# Substitutions in a nanobody against a DUF2262 protein

The starting design is a 119-residue nanobody (VHH) that has no reliably predicted way of sitting on its target, a DUF2262 domain-containing protein from Stomatobaculum. All structures and binding outcomes here are computed, and none comes from an experiment.

Target sequence: MRKLRWNEVCVLWNGEAFNCGTRLCCKTAHAGQMLNLSRDGGSGEEPPSRDALFWKRLKEELPELDLKARAVLQNAFPGERIAALPLTELALDQGESYGAFSLGYDAGDTPAGRLYLFVAFDEAFRPVPEPICEVC

Starting nanobody: QVQLQESGGGLVQSGGSLRLSCAASRNISDLAQMGWYRQAPGNQRELVASIMIDDMTIYVDSVKGRFTISRDIAENTVYLQMNSLNPEDTAVYYCKGREAKRFGGPIYWGKGTQVTVSS

Modelled complex:
Amino acid sequence: MRKLRWNEVCVLWNGEAFNCGTRLCCKTAHAGQMLNLSRDGGSGEEPPSRDALFWKRLKEELPELDLKARAVLQNAFPGERIAALPLTELALDQGESYGAFSLGYDAGDTPAGRLYLFVAFDEAFRPVPEPICEVC
Amino acid sequence: QVQLQESGGGLVQSGGSLRLSCAASRNISDLAQMGWYRQAPGNQRELVASIMIDDMTIYVDSVKGRFTISRDIAENTVYLQMNSLNPEDTAVYYCKGREAKRFGGPIYWGKGTQVTVSS
Repeated sequence: MRKLRWNEVCVLWNGEAFNCGTRLCCKTAHAGQMLNLSRDGGSGEEPPSRDALFWKRLKEELPELDLKARAVLQNAFPGERIAALPLTELALDQGESYGAFSLGYDAGDTPAGRLYLFVAFDEAFRPVPEPICEVC
Repeated sequence: QVQLQESGGGLVQSGGSLRLSCAASRNISDLAQMGWYRQAPGNQRELVASIMIDDMTIYVDSVKGRFTISRDIAENTVYLQMNSLNPEDTAVYYCKGREAKRFGGPIYWGKGTQVTVSS
């Protein structure tokens, strides 16, 4: 199965490609909200990515993956209103802790910066129970 | 580069307590997430507890109510208080830190400290 280049992924997801530092990014929509797809762009030649079946499966399953990720976050943070957090990031190639891909939720401003909570998924599309925190 | 050094491991009887410490070589307020993992012989490394930059904490079910993760920013140290230990808690315990960077930050691991719980 042929691996998709990033512009082909963006077309599949009805998105607009752009570069974000060293990452390849794709601005699209999910459930009426902006969603940023991203992956490692390398330093010259675009690295090989996933095939079309992976990207189509991910797009088709995204509503279910969103629910699973929110269940992980709600279990980890029972006092938080996880349902209110928008899904804004879908990322690949973020390193070992982020699995095969991860879903990122905008948790708002804190004194340390804007907080994002990520849930990683393995190659079988199962969620990893430890959420990951990013602050920008 | 962050260096992490665990201490406080040892041999303890079932039902006992230990407190693990993880000292960081620089300000831990720059780490978005720190945590404790453990690995018993023949097993994969597993999460035990994690603490986020805003002090939200995560525990695996097998340690909830028995273990407490905390941090002391002034001492650049993360702790794991382990109470009501049983032989199944026997493992090498590793400290992990992750920098707060967009699109994933560097991850640092300590060298590990052995915890052995005898009956």

Residues are numbered sequentially along each chain, without an antibody numbering scheme. Each trial makes substitutions in the reference, the best nanobody so far, and is compared with it.

## Trial 1: I58Y and K101G

I58 in CDR2 becomes tyrosine and K101 in CDR3 becomes glycine. While the reference lacks a dependable pose, none of its residues has assignable contacts. Computed binding goes down. The variant is also unplaced, so contacts cannot explain the loss, and the start remains the reference.

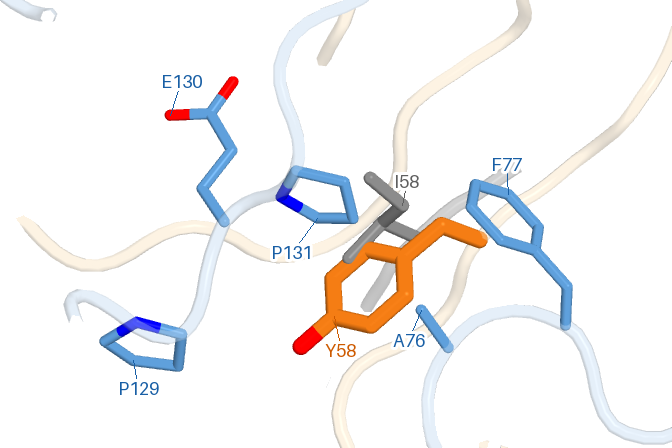
I58Y is shown with the old side chain in gray, the new one in orange, and target residues including A76, F77 and P131 in blue. Only one of the repeated predictions is pictured each time, with dashes for its possible hydrogen bonds; a bond that most other predictions lack is treated as absent in the text.

## Trial 2: M52L, I58Y and K101G

The same pair is joined by a branched leucine in place of the flexible M52 in CDR2. This variant underperforms in silico, again without a settled pose, and is dropped.

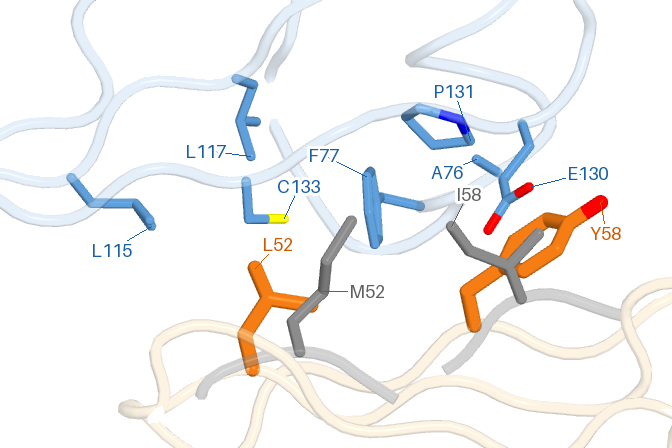
I58Y and M52L appear with target F77, L117, P131 and C133.

## Trial 3: A32I and S50G

A32 in CDR1 gains hydrophobic bulk, while S50 in CDR2 loses its side chain. Predicted affinity is lower, and no trustworthy interface shows why. Neither substitution is kept.

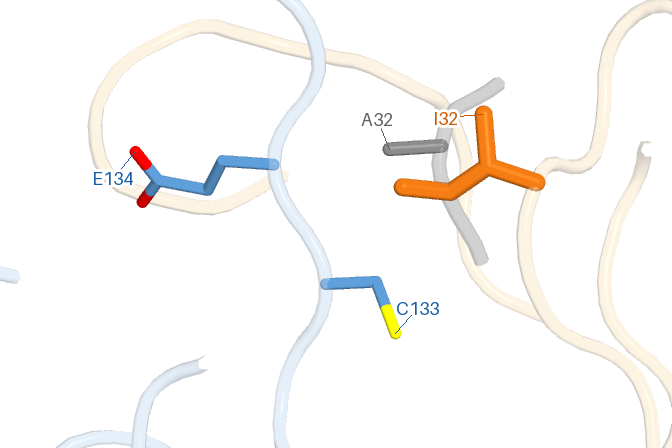
A32I is drawn beside target C133 and E134.

## Trial 4: F103W and G104Y

Two adjacent CDR3 positions receive large aromatic side chains. The pair is predicted to destabilize the complex and is discarded. The extra aromatic surface leaves the placement uncertain.

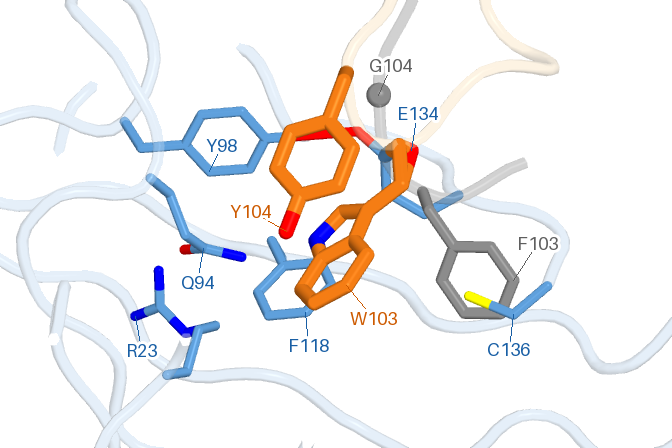
F103W and G104Y appear with target R23, Y98 and F118, the old binder laid onto the new pose.

## Trial 5: A32V, Q33W and K96Y

In CDR1, A32 grows to valine and Q33 to tryptophan, while K96 in CDR3 trades its charge for a ring. Computed binding falls, the pose stays unresolved, and the reference stands.

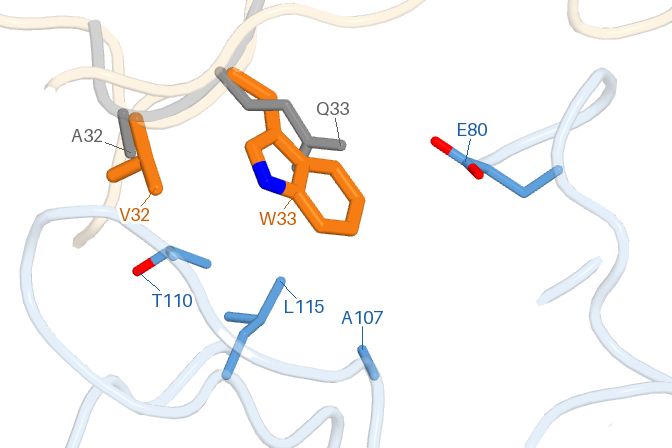
Q33W and A32V appear with target E80, T110 and L115, the old binder overlaid on the new pose.

## Trial 6: K96H and R98N

Two positively charged CDR3 residues become shorter polar ones. The variant has lower predicted affinity and is set aside, with no reliable contacts to interpret.

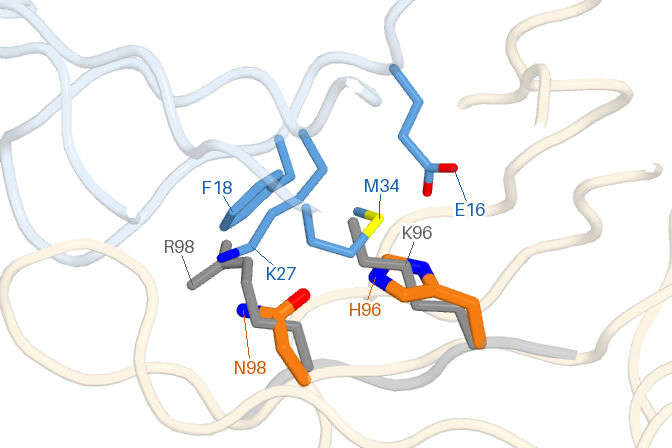
R98N and K96H appear with target E16, F18 and K27, the old binder superimposed on the new pose.

## Trial 7: Q33L and I107S

Q33 in CDR1 turns hydrophobic and I107 in CDR3 turns polar. In silico, the result underperforms and finds no clear position. The start is still the reference.

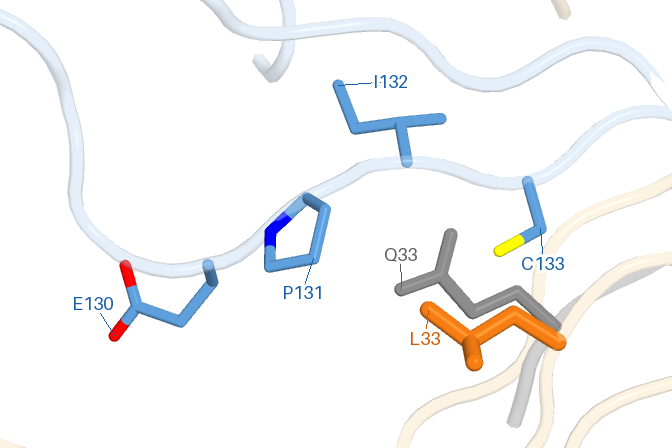
Q33L is shown with target residues E130 through C133.

## Trial 8: K101R and G104V

In CDR3, arginine preserves the charge of K101, and valine replaces the flexible G104. Computed binding declines, with the pose still in doubt, so both are dropped.

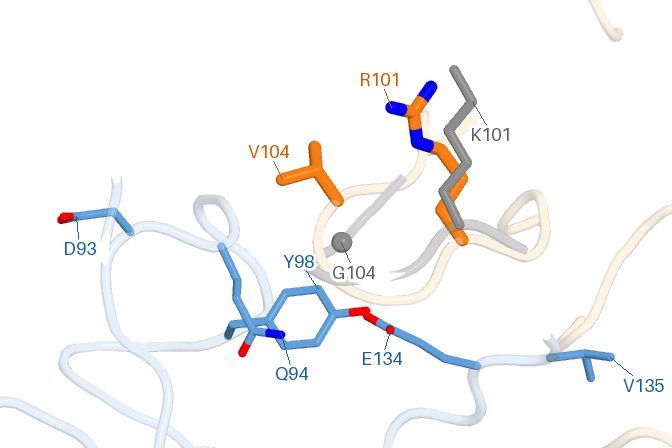
G104V and K101R are drawn with target D93, Y98, E134 and V135.

## Trial 9: A100K, K101G and G104R

CDR3 gains positive charges at positions 100 and 104 and loses the side chain at 101. Predicted affinity is higher, and this variant becomes the reference.

A credible pose now emerges. Binder R104 forms salt bridges with target D93 and E134, lies against Y98 and F118, and hydrogen-bonds to S102, with a backbone hydrogen bond to E134 as well. Binder G101 pairs backbone to backbone with target V135, while K100 only grazes target A112 and V135.

Arginine plausibly suits this acidic, aromatic patch well enough to offset the like charge of target R23 nearby. That fits the earlier losses with uncharged tyrosine and valine at 104, although no trial isolates the position.

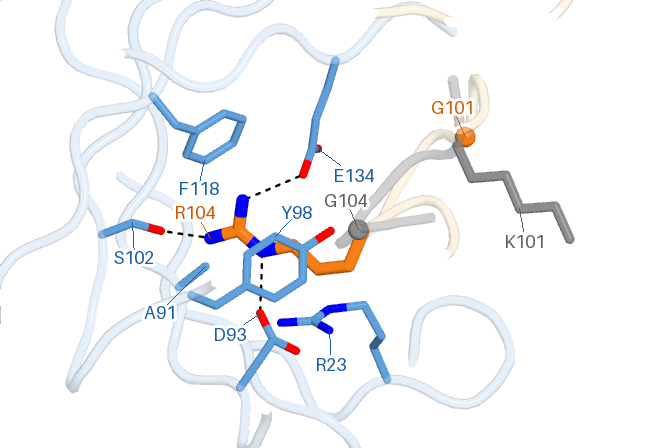
G104R and K101G appear with target R23, D93, Y98, F118 and E134.

## Trial 10: Q33R and I53N

Arginine replaces Q33, which hydrogen-bonds to target E130 and the backbone of P131 and C133. Asparagine replaces I53, which rests on target A112. Computed binding drops sharply, and the reference is retained. The pose is no longer dependable, perhaps because arginine cannot reproduce the amide's paired donor and acceptor, or because a hydrophobic contact is lost at 53.

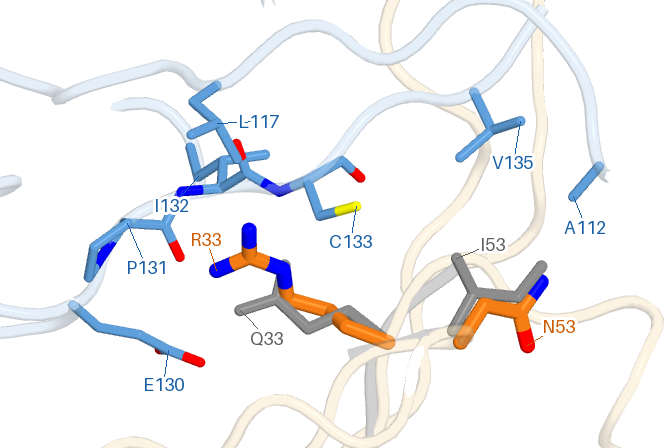
Q33R and I53N are laid onto the earlier pose, with target A112, E130, P131 and C133.

## Trial 11: G101Y and R104S

G101, the backbone partner of target V135, becomes tyrosine. R104, which bridges target D93 and E134, becomes serine. The pair is predicted to destabilize the complex severely and is rejected. No firm placement survives. Serine cannot make those salt bridges, a likely cost, and tyrosine may also disturb the loop's shape.

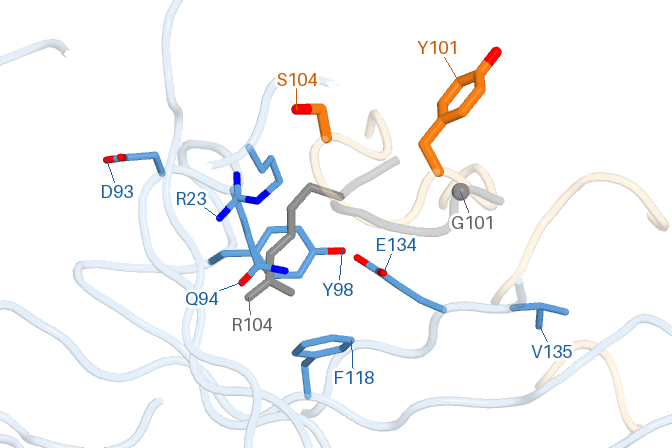
R104S and G101Y are shown with target D93, Y98, E134 and V135.

## Trial 12: R98V and G105F

Valine replaces binder R98, which hydrogen-bonds to target Y98 and leans on I132. Phenylalanine replaces G105, which only brushes that tyrosine. Predicted affinity is far lower, and neither is carried forward. With the pose now uncertain, lost arginine contacts and crowding by the new ring are both possible causes.

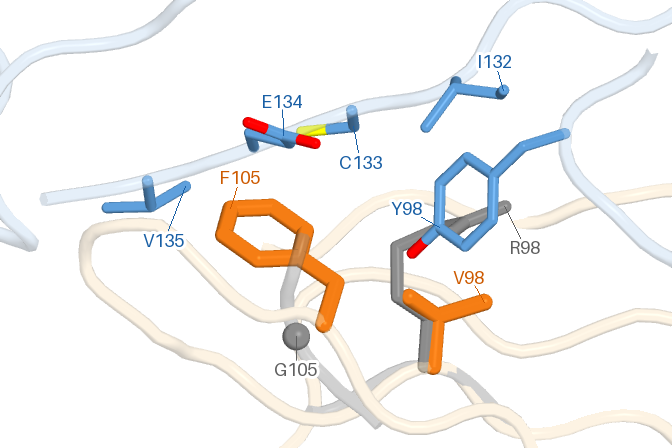
R98V and G105F are overlaid on the earlier pose, with target Y98, I132 and E134.

## Trial 13: I58T, K100L and F103H

Threonine replaces I58, which contacts target A76, F77 and P131. Leucine replaces the lightly engaged K100, and histidine replaces F103, which lies against target C20 and R23. The variant underperforms in silico and is dropped. It cannot be placed reliably, but making two hydrophobic contact residues more polar may be the cost.

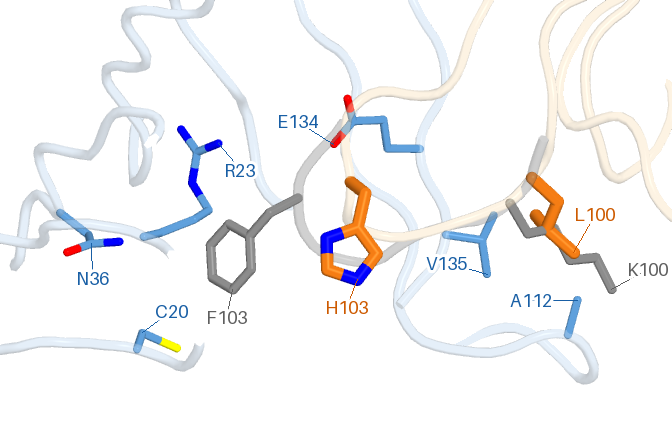
F103H and K100L appear with target C20, R23, A112 and V135.

## Trial 14: D54N and I58Y

D54 in CDR2, in faint contact with target L115, loses its charge. I58, against target A76, F77 and P131, becomes tyrosine. Computed binding goes up, and both substitutions enter the reference.

Y58 covers target A76, P129, E130 and P131, while N54 still only skims L115. Binder K96 loses its salt bridge to target E130. Aromatic rings often stack well on proline, which may help here, though N54 could contribute. I58Y also featured in the losses of trials 1 and 2, so any benefit may require an already seated CDR3.

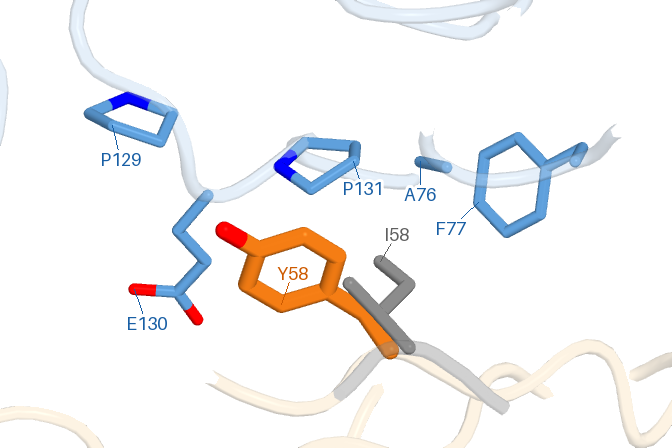
I58Y is drawn with target A76, F77, P129, E130 and P131.

## Trial 15: S29L, M52L and M56L

Three residues become leucine. S29 in CDR1 has no lasting target contact, M52 touches target F77, P131 and C133, and M56 touches target F77 and E80. The set is predicted to stabilize the complex and is adopted.

L52 keeps target F77 and C133, L56 keeps both partners, and L29 stays unengaged. Binder A32 gains contact with target C133, while I53 loses target V135. Less flexible leucines may fit around target F77 at a lower entropic cost, but the contacts alone do not explain the gain.

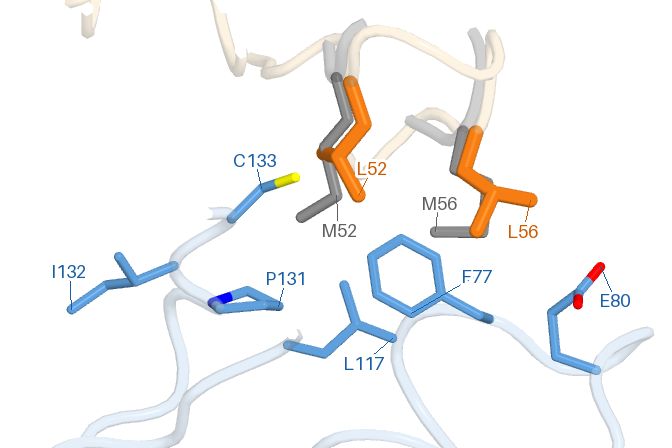
M52L and M56L appear with target F77, E80, P131 and C133.

## Trial 16: L31F and F103I

L31 in CDR1, which has no persistent partner, becomes phenylalanine. Isoleucine replaces F103, which meets target C20 and R23 and makes a backbone hydrogen bond to E134. The variant outperforms the reference in silico and takes its place.

I103 nestles among target Y116, F118, E134 and C136, while F31 remains unengaged. Binder N54 and R98 settle against target L115 and E134 respectively, and Y58 gains a hydrogen bond to the target P129 backbone. Binder R102 loses its salt bridge to target E89 and its contact with C136. A branched side chain fitting a largely hydrophobic patch is the likelier explanation, though F31 could act indirectly.

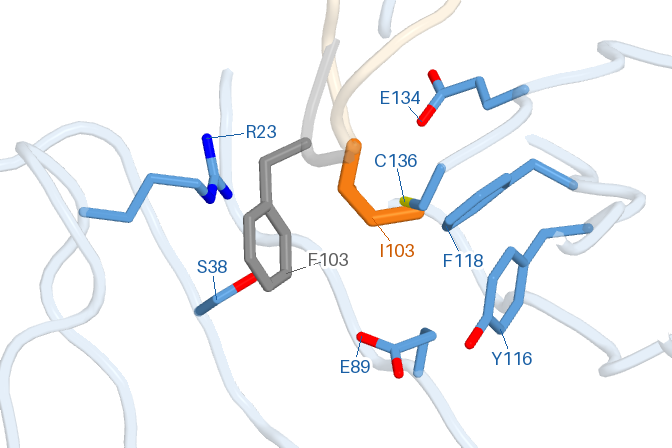
F103I is shown with target R23, Y116, F118, E134 and C136.

## Trial 17: L52M, L56M and Y58I

Three CDR2 positions revert to their starting residues. L52 and L56 both touch target F77, and Y58 contacts target A76, P131 and the P129 backbone. Computed binding falls steeply, so the reference holds.

Both methionines still reach target F77, and M52 adds target L117. I58 touches target F77 and P131 but lacks the hydrogen bond. Binder Q33, N54 and R104 lose packing against target I132, L115 and R23 respectively. These scattered losses suggest that the leucines and tyrosine together help seat the wider interface.

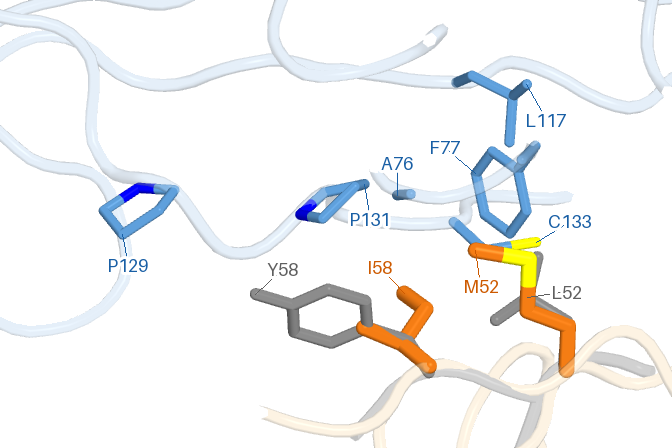
L52M and Y58I appear with target A76, F77, L117, P129 and P131.

## Trial 18: Q33H and L56I

Histidine replaces Q33, which hydrogen-bonds to the target backbone at P131 and C133 and lies along I132. L56, against target F77 and E80, becomes isoleucine. Predicted affinity is much lower, and the pair is rejected. The pose becomes unreliable. A rigid ring may miss glutamine's hydrogen bonds, although the altered branching at 56 could also matter.

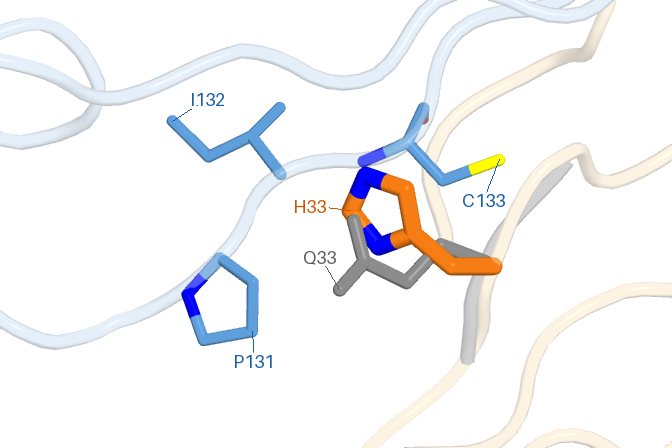
Q33H is laid onto the earlier pose, with target P131, I132 and C133.

## The resulting design and what the target favors

The best design comes from trial 16 and carries S29L, L31F, M52L, D54N, M56L, I58Y, A100K, K101G, F103I and G104R. Its predicted affinity is far higher than the start's, and its interface is modelled with confidence.

Final nanobody: QVQLQESGGGLVQSGGSLRLSCAASRNILDFAQMGWYRQAPGNQRELVASILINDLTYYVDSVKGRFTISRDIAENTVYLQMNSLNPEDTAVYYCKGREKGRIRGPIYWGKGTQVTVSS

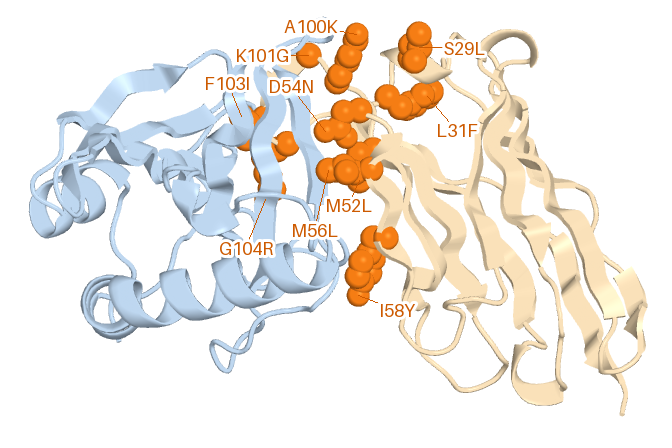
The whole complex shows the target in pale blue and the binder in pale orange, with side chains that differ from the start as orange spheres.

The predictions favor a binder that follows the target segment from P129 to C136 and satisfies its backbone. Binder Q33 hydrogen-bonds to target P131 and C133, and the backbones of G101 and R102 pair with target V135. Framework Y37 adds a hydrogen bond to target E130.

In CDR3, they favor arginines at 98 and 104, both reaching target Y98 and forming salt bridges with E134, and a branched hydrophobic residue at 103 beside target Y116 and F118. In CDR2, they favor leucines at 52 and 56 around target F77, and tyrosine at 58 against target P131.

Because substitutions always come in groups, these individual preferences remain inferences. With that caution, the predictions argue against removing either arginine, putting small or polar replacements such as threonine at 58 or histidine at 103, and replacing Q33, where tryptophan, leucine, arginine and histidine each accompany lower computed binding.